# Minibinder edits against a DUF4369 domain-containing protein

A positively charged arginine projects from a helix at one end of the binding site on the target, a DUF4369 domain-containing protein from Phocaeicola barnesiae. The site continues across largely hydrophobic loops and strands. The binder is a 63-residue miniprotein with three strands and two helices. All structures and binding outcomes here come from computational prediction rather than measurement.

Target sequence: MDEKQGRSYCKVKGKLVGRGLTSNKVTLYNDDMTQVLDVALVESKSFQFKVPAHELKIYKLVYKFKEEDLIPIMMPFVGGEGDVEVYLGPKVVTRGTPSNDALQDFLLARSNKEDELLRTITSLEENRALFKDFLKEQIQQNRMNIVSGYILKAFRSRFDDDEYAYLSQQIDERFRL

Starting binder sequence: MKLDEIVPDIGSPNLTILGKNDKGEHVVVDVDRDEPEISAEEVKNPDQKELALIGVEEWLKLQ

Folding the sequences together gives this model.
Amino acid sequence: MDEKQGRSYCKVKGKLVGRGLTSNKVTLYNDDMTQVLDVALVESKSFQFKVPAHELKIYKLVYKFKEEDLIPIMMPFVGGEGDVEVYLGPKVVTRGTPSNDALQDFLLARSNKEDELLRTITSLEENRALFKDFLKEQIQQNRMNIVSGYILKAFRSRFDDDEYAYLSQQIDERFRL
Amino acid sequence: MKLDEIVPDIGSPNLTILGKNDKGEHVVVDVDRDEPEISAEEVKNPDQKELALIGVEEWLKLQ
Repeated sequence: MDEKQGRSYCKVKGKLVGRGLTSNKVTLYNDDMTQVLDVALVESKSFQFKVPAHELKIYKLVYKFKEEDLIPIMMPFVGGEGDVEVYLGPKVVTRGTPSNDALQDFLLARSNKEDELLRTITSLEENRALFKDFLKEQIQQNRMNIVSGYILKAFRSRFDDDEYAYLSQQIDERFRL
Repeated sequence: MKLDEIVPDIGSPNLTILGKNDKGEHVVVDVDRDEPEISAEEVKNPDQKELALIGVEEWLKLQ
């Protein structure tokens, strides 16, 4: 494992997983998807990118089955911490650094919580309250990594302004995205 | 306004809609796909609102 802080870039190694993945292009975006940062050629279902090594950021990977498709698949990952492994398809995996492991843990926990709530005989309003409690727990558990900021931003609509301000004060200042 | 992509987030209810305005400038807007029509109507920036309404209409057709 390379722990040197002088590296200019971290490598992102990816694989496409699934059937019918005929396009040979994966696009790398910044978090807000306002900028295309790079485009990779897919060879043997593999692709790679380089991202700056010294700045923690959320990135987005986007892949279309066909160039003309309107709805691609997308996954987030964390760059700037070390080399990352990503698997892109109907299910996504990001791993290889502490922040990516934490992001993956959140994605799995969210999916499991959504499945649990779908199987629970409760009102829609109670389900929404239980899910919000889950998000608050996840934000607290991740208060010292970038996933807390990812959750707050990604679920912004689930918090009113006072809640959002309060929760933002509970996480490390570096992760207020 | 030209609609380019409708990107559902795997980790959240975000639907990120990408397009280009008549000046050729890129426009990006997020809506909540759990309440997409309400979310789109609440958008304040005119270009983003136009894109959100277009994108939500197409999203709902494809669901």

Each mutant is made from, and compared with, the working design, meaning the best binder so far. All edits are in the binder.

## 1. Asp32→Lys

Asp32, in the binder's third strand, forms a hydrogen bond with target Ser157 and a salt bridge with the helical arginine, Arg158. The Lys32 form is predicted to perform far worse than the working design and is discarded. No reliable bound arrangement emerges, probably because the edit replaces attraction to that arginine with repulsion.

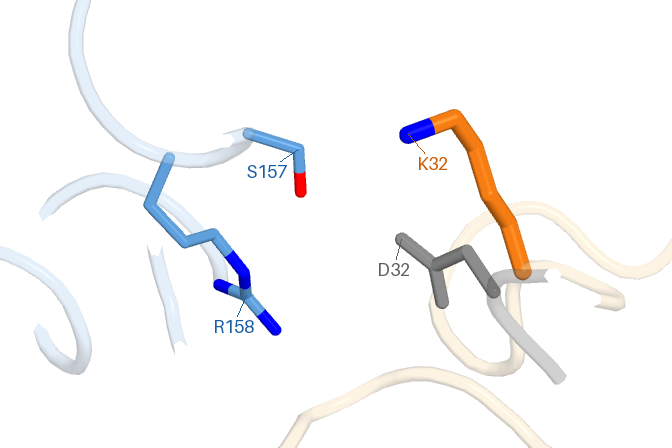
Asp32→Lys beside target Ser157 and Arg158, with the old side chain in gray, the new one in orange and target residues in blue. The close-ups each come from a single predicted structure, whose polar contacts are dashed; the description keeps to bonds found in a majority of the models.

## 2. Gly11→Phe

Gly11, in the loop after the binder's first strand, grazes target Phe106, Leu107, Arg110, Tyr150 and Phe155. Once this edit is made, the binder is expected to grip far more loosely, so glycine stays. The mutant cannot be placed with confidence, which suggests that the surrounding residues leave no room for a ring.

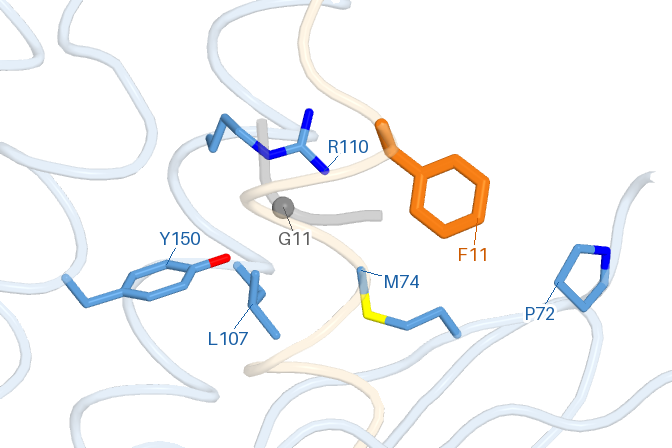
Gly11→Phe laid onto the earlier design's pose, near target Leu107, Arg110 and Tyr150.

## 3. Glu35→Ser

Glu35, in a binder loop, forms a salt bridge with target Arg128. Following the edit, the modelled complex is about equally stable, and the working design is unchanged. Serine only brushes Arg128, so the bridge seems to contribute little, as is common for charge pairs exposed to water.

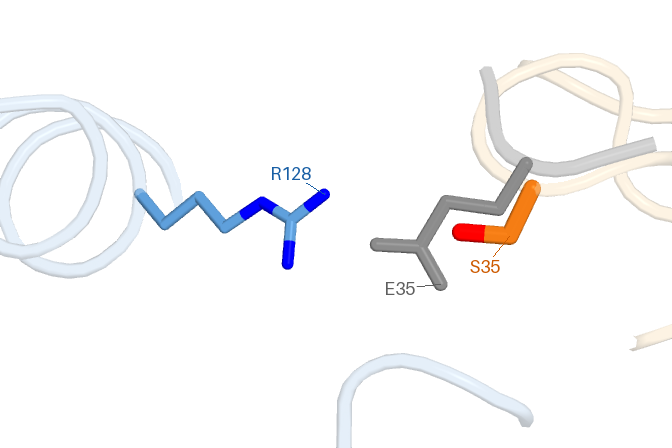
Glu35→Ser with target Arg128.

## 4. Gly11→Ile

This edit puts a branched aliphatic side chain where the loop glycine skims target Leu107, Arg110 and Tyr150. The binder is predicted to bind far less tightly, and the edit is dropped. As with phenylalanine, the pose is uncertain. Crowding may be responsible, or the loop may need a backbone conformation that glycine adopts most easily.

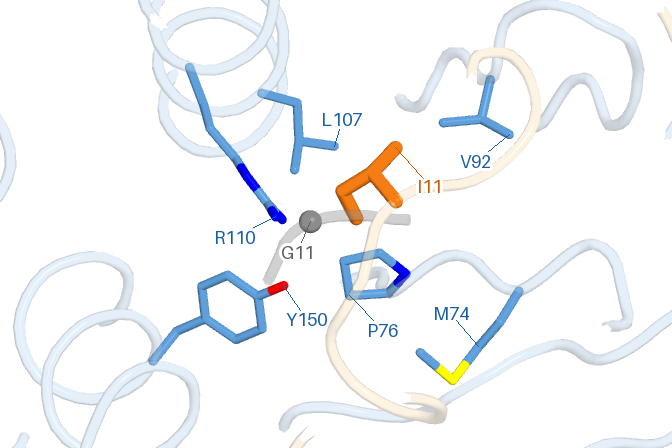
Gly11→Ile among target Met74, Leu107, Arg110 and Tyr150.

## 5. Glu5→Phe, Ile6→Leu, Val28→Ile and Glu35→Ala

In the binder's first strand, Glu5 forms a salt bridge with target Lys64, while Ile6 rests against target Leu70 and hydrogen-bonds to its backbone. Val28, in the third strand, touches target Thr34, and Glu35 pairs with target Arg128. With these edits introduced, predicted affinity falls sharply, and none is kept.

Phe5 lies against target Met33, Lys64 and Pro72, and Leu6 preserves its predecessor's contacts, but Ile28 and Ala35 make no lasting contact. The binder shifts, separating its Val7, Asp9 and Ile10 from target Met33, Met74 and Val92, respectively. Asp9 gains a salt bridge with target Arg110 but also approaches the like-charged Glu114. The disturbed packing may explain the loss, though no single edit can be blamed.

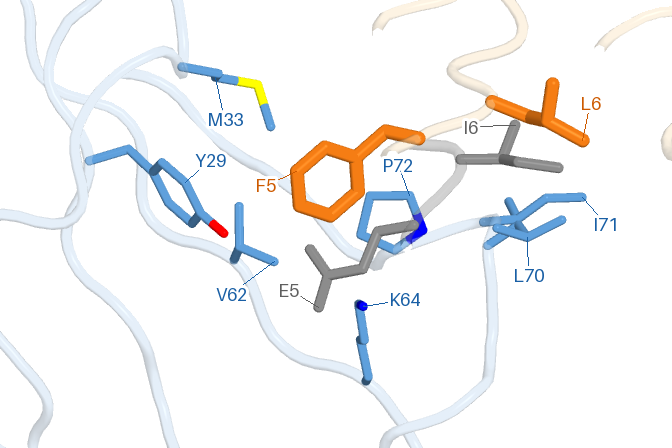
Glu5→Phe and Ile6→Leu near target Met33, Lys64, Leu70 and Pro72.

## 6. Glu35→Asn

A shorter, neutral amide replaces the loop acid that pairs with target Arg128. The Asn35 form is computed to perform on a par with the working design and is not adopted. Asparagine does not hold on to the target, while binder Ser12 gains a hydrogen bond to the backbone of target Ala154. The salt bridge again looks dispensable.

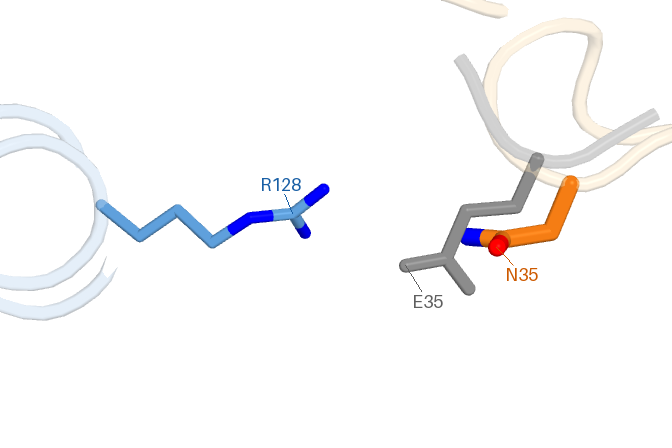
Glu35→Asn with target Arg128.

## 7. Val7→Glu, Val28→Asn, Asp34→Gln and Leu62→Val

Binder Val7 sits against target Met33, Pro72 and Met74, and Val28 against target Thr34. Asp34, in a binder loop, bridges to target Arg158, and Leu62, in the second helix, touches target Ile71. Once these edits are made, the expected grip is far looser, and all are discarded. The prediction settles on no trustworthy pose. Placing a charge on a hydrophobic patch and removing an acid from Arg158 are both plausible causes, but their effects cannot be separated.

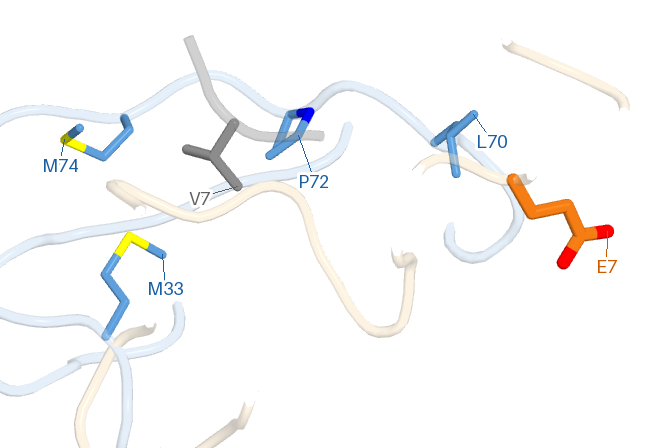
Val7→Glu laid onto the earlier design's pose, near target Met33, Pro72 and Met74.

## 8. Leu62→His

Leu62, near the binder's C-terminus, leans on target Ile71. Following the edit, the complex is predicted to be about as stable, and leucine remains. Histidine keeps the contact, suggesting that this position can accept a more polar side chain that still covers Ile71.

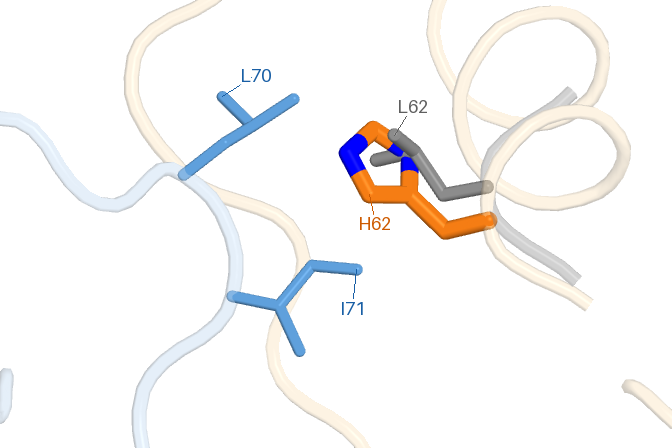
Leu62→His beside target Leu70 and Ile71.

## 9. His26→Arg

His26, in the binder's third strand, has no consistent contact with the target. With arginine here, the modelled binder binds more tightly, and this mutant becomes the working design. Arg26 reaches target Thr34, and binder Asp9 gains a hydrogen bond to target Tyr150. The longer side chain may help by extending the interface, although these modest changes give no firm explanation.

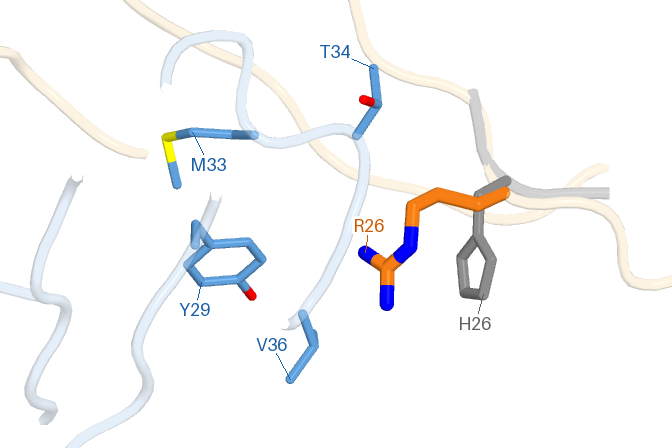
His26→Arg near target Tyr29, Met33, Thr34 and Val36.

## 10. Pro8→Ile

Pro8, in the binder's first strand, rests against target Ile71. With isoleucine introduced, predicted affinity rises, and the edit joins Arg26 in the working design.

Ile8 keeps that contact and adds backbone hydrogen bonds with target Pro72 and Met74. Binder Val7 now reaches target Val62 and Ile73, and binder Ile10 also meets Ile73, while binder Leu3 and Glu5 release target Leu70 and Lys64, respectively. Proline lacks a backbone NH, so replacing it probably lets the strand pair more fully with the target and seat its neighboring side chains.

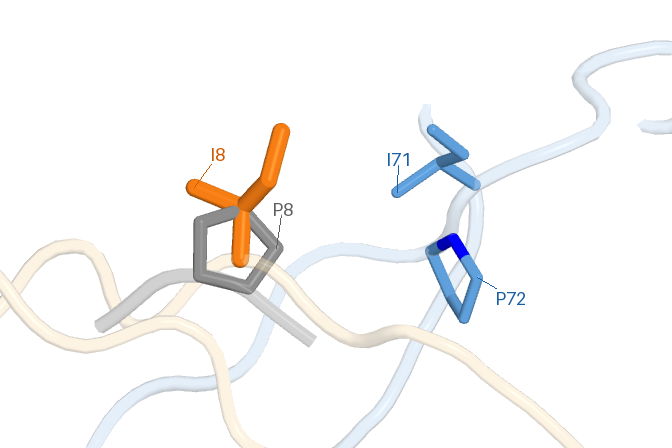
Pro8→Ile beside target Ile71 and Pro72.

## 11. Glu5→Lys, Val28→Ile, Asp32→Glu and Asp34→Asn

Binder Glu5 now touches target Pro72, and Val28 touches target Met33 and Thr34. Binder Asp32 and Asp34 both bridge to target Arg158, with Asp32 also bonding to Ser157. This form is predicted to perform far worse than the working design and is set aside. Its placement on the target is unreliable. Lengthening one acid and neutralizing the other could disrupt the pairing with Arg158, but the edits at positions 5 and 28 may also contribute.

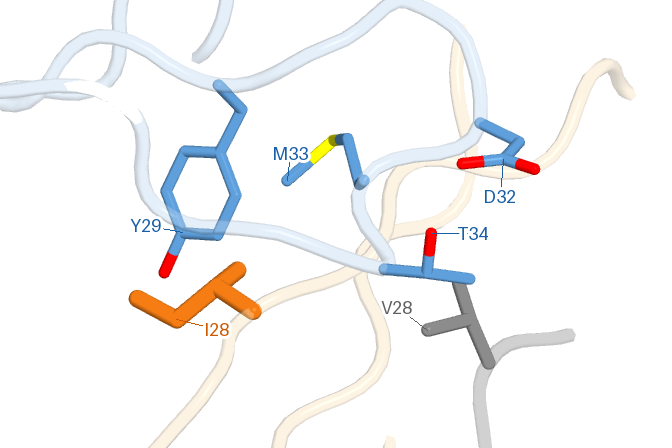
Val28→Ile laid onto the earlier design's pose, near target Tyr29, Asp32, Met33 and Thr34.

## 12. Ile38→Val

Ile38 lies in the binder's first helix, away from the target. Once it is shortened, the binder is expected to grip about as tightly, and isoleucine is retained. Valine is likewise out of contact, and the fold presumably tolerates losing one carbon.

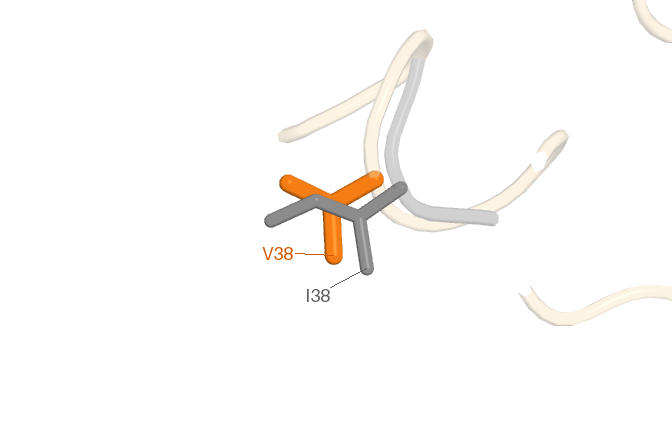
Ile38→Val, with no target residue close enough to be drawn.

## 13. Pro13→Trp

Pro13, in the same binder loop as Gly11, nestles against target Phe155 and Arg158. Following the edit, the computed complex is far less stable, so proline stays. No convincing pose is found. The large indole ring probably cannot fit against the target helix without displacing the loop.

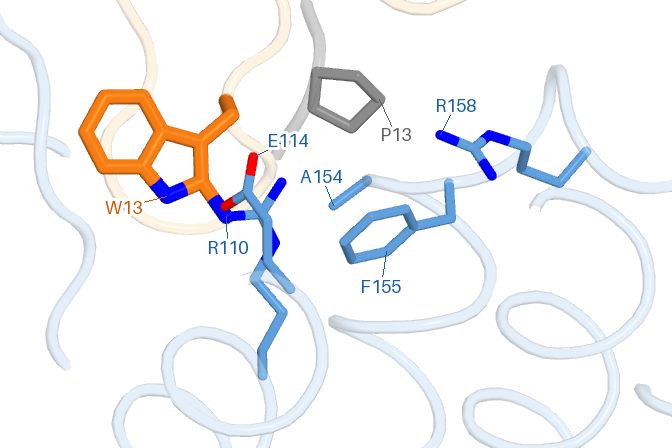
Pro13→Trp near target Arg110, Ala154, Phe155 and Arg158.

## 14. Val7→Ile, Glu42→Asn, Gly55→Ala and Glu57→Lys

Binder Val7 contacts target Val62, Pro72, Ile73 and Met74. Glu42, in the binder's first helix, and Gly55 and Glu57, in its second, do not engage the target. With these edits, the binder is predicted to bind more tightly, and all four enter the working design.

Ile7 touches the same residues as valine, and the other new side chains stay off the interface. Isoleucine may fill the hydrophobic patch better, and alanine generally stabilizes a helix relative to glycine, but the gain cannot be assigned to any one edit.

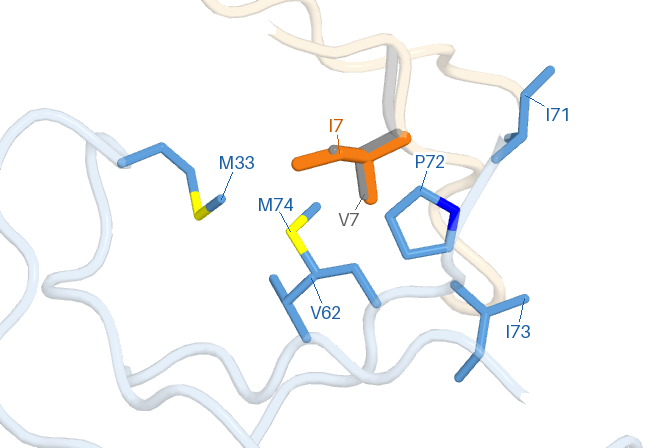
Val7→Ile among target Val62, Pro72, Ile73 and Met74.

## 15. Glu35→Asp

This edit shortens the loop acid that bridges to target Arg128. Predicted affinity holds steady, and glutamate remains. Aspartate preserves the salt bridge yet fares like serine and asparagine, so charge here appears to matter little.

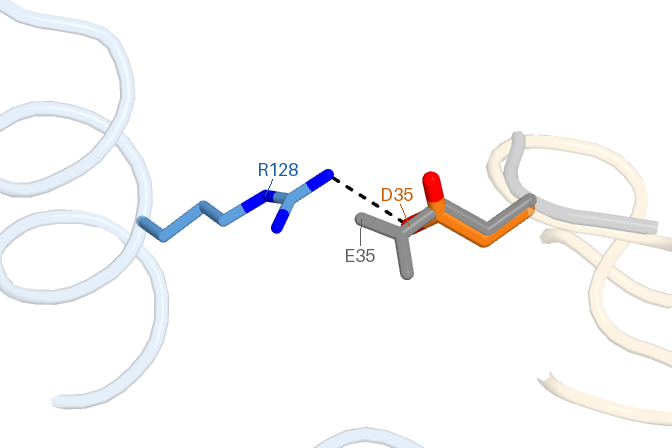
Glu35→Asp with target Arg128.

## 16. Pro13→Val

A compact, branched side chain replaces the loop proline that lies against target Phe155 and Arg158. The Val13 form is modelled as on a par with the working design and is not carried forward. Valine maintains those contacts. Elsewhere, binder Ile6 meets target Ile71 as binder Trp59 leaves it, and the backbone of binder Ser12 bonds to target Arg110. Taken with the tryptophan result, this suggests that small size matters more than the proline ring.

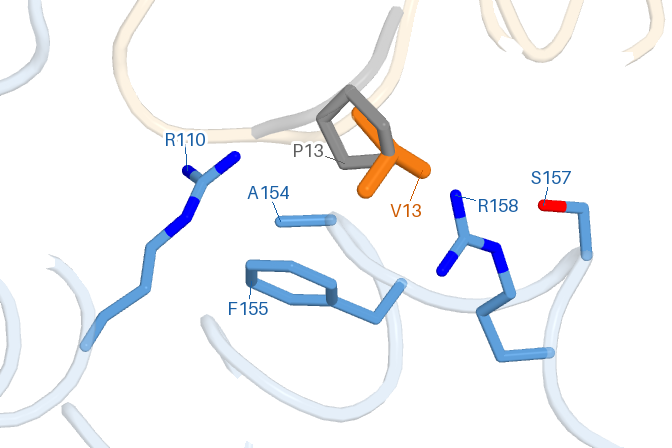
Pro13→Val near target Ala154, Phe155 and Arg158.

## 17. Ile8→Val

Binder Ile8 touches target Ile71 and makes backbone hydrogen bonds with target Pro72 and Met74. Once it is trimmed to valine, the expected grip is about the same, and isoleucine stays. Val8 loses the Ile71 contact but keeps the hydrogen bonds, supporting the inference that the advantage over proline comes from the backbone.

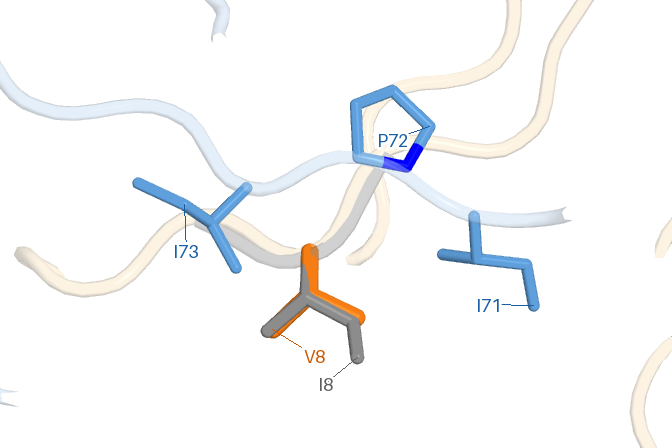
Ile8→Val beside target Ile71, Pro72 and Ile73.

## 18. Asp32→Tyr

Binder Asp32 hydrogen-bonds to target Ser157 and pairs its charge with target Arg158. Following the edit, the predicted complex is less stable, and aspartate is kept. Tyrosine lies against both residues and hydrogen-bonds to them, but the salt bridge is gone and binder Pro13 parts from Arg158. Neutral contacts apparently cannot replace the charge pair, although tyrosine costs less than lysine did earlier.

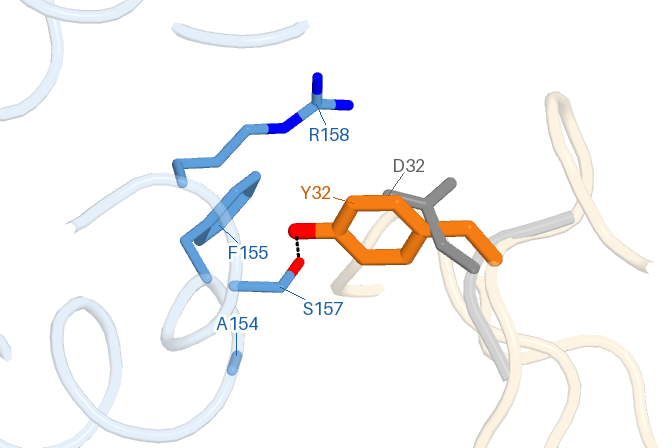
Asp32→Tyr near target Phe155, Ser157 and Arg158.

## 19. Glu35→Ala

Here the loop glutamate that pairs with target Arg128 is cut back to a methyl group, with no accompanying edit. The binder is predicted to bind about as tightly, and the working design stands. Ala35 is out of reach of the target, while binder Arg26 regains a Thr34 contact that had lapsed. The result suggests that this edit was not the main liability in mutant 5.

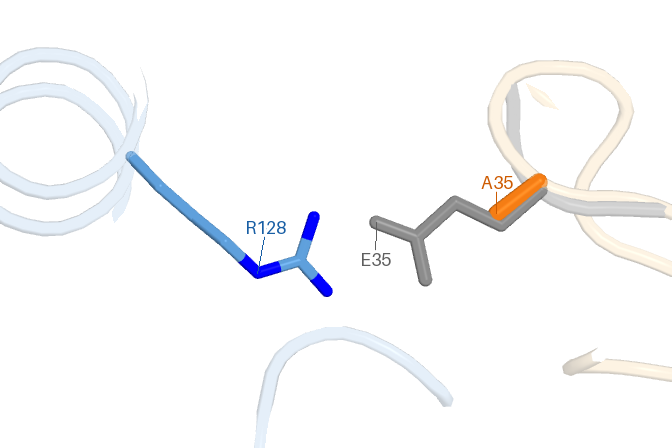
Glu35→Ala with target Arg128.

## The final design and what the target favors

The best design overall is mutant 14, which carries Val7→Ile, Pro8→Ile, His26→Arg, Glu42→Asn, Gly55→Ala and Glu57→Lys. It is predicted to bind far better than the starting binder, with a confidently modelled interface.

Final binder sequence: MKLDEIIIDIGSPNLTILGKNDKGERVVVDVDRDEPEISAENVKNPDQKELALIAVKEWLKLQ

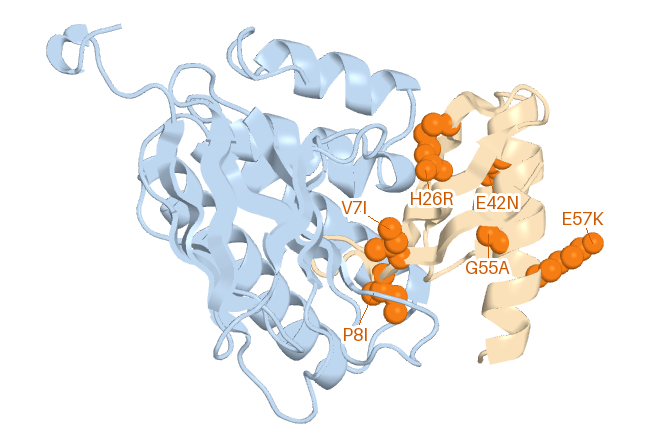
The final complex, with the target in pale blue, the binder in pale orange and side chains that differ from the start as orange spheres.

The predictions favor a first binder strand that pairs with the target backbone at Pro72 and Met74. Position 8 needs a free backbone NH, which isoleucine and valine both supply, and hydrophobic side chains at positions 7 and 10 cover the patch formed by target Val62, Ile73, Met74 and Val92. The following loop does best with glycine at 11, whose backbone bonds to target Arg110 and Tyr150, and a compact proline or valine at 13 against target Phe155.

At target Arg158, the predictions favor aspartate at binder position 32. Binder Asp34 shares that arginine, although it is never edited alone. Arginine is preferred to histidine at 26, despite its intermittent contact, while position 35 tolerates every replacement tried and position 62 accepts leucine or histidine. The features to avoid are proline at 8, bulky side chains at 11 or 13, and loss or reversal of the negative charge at 32.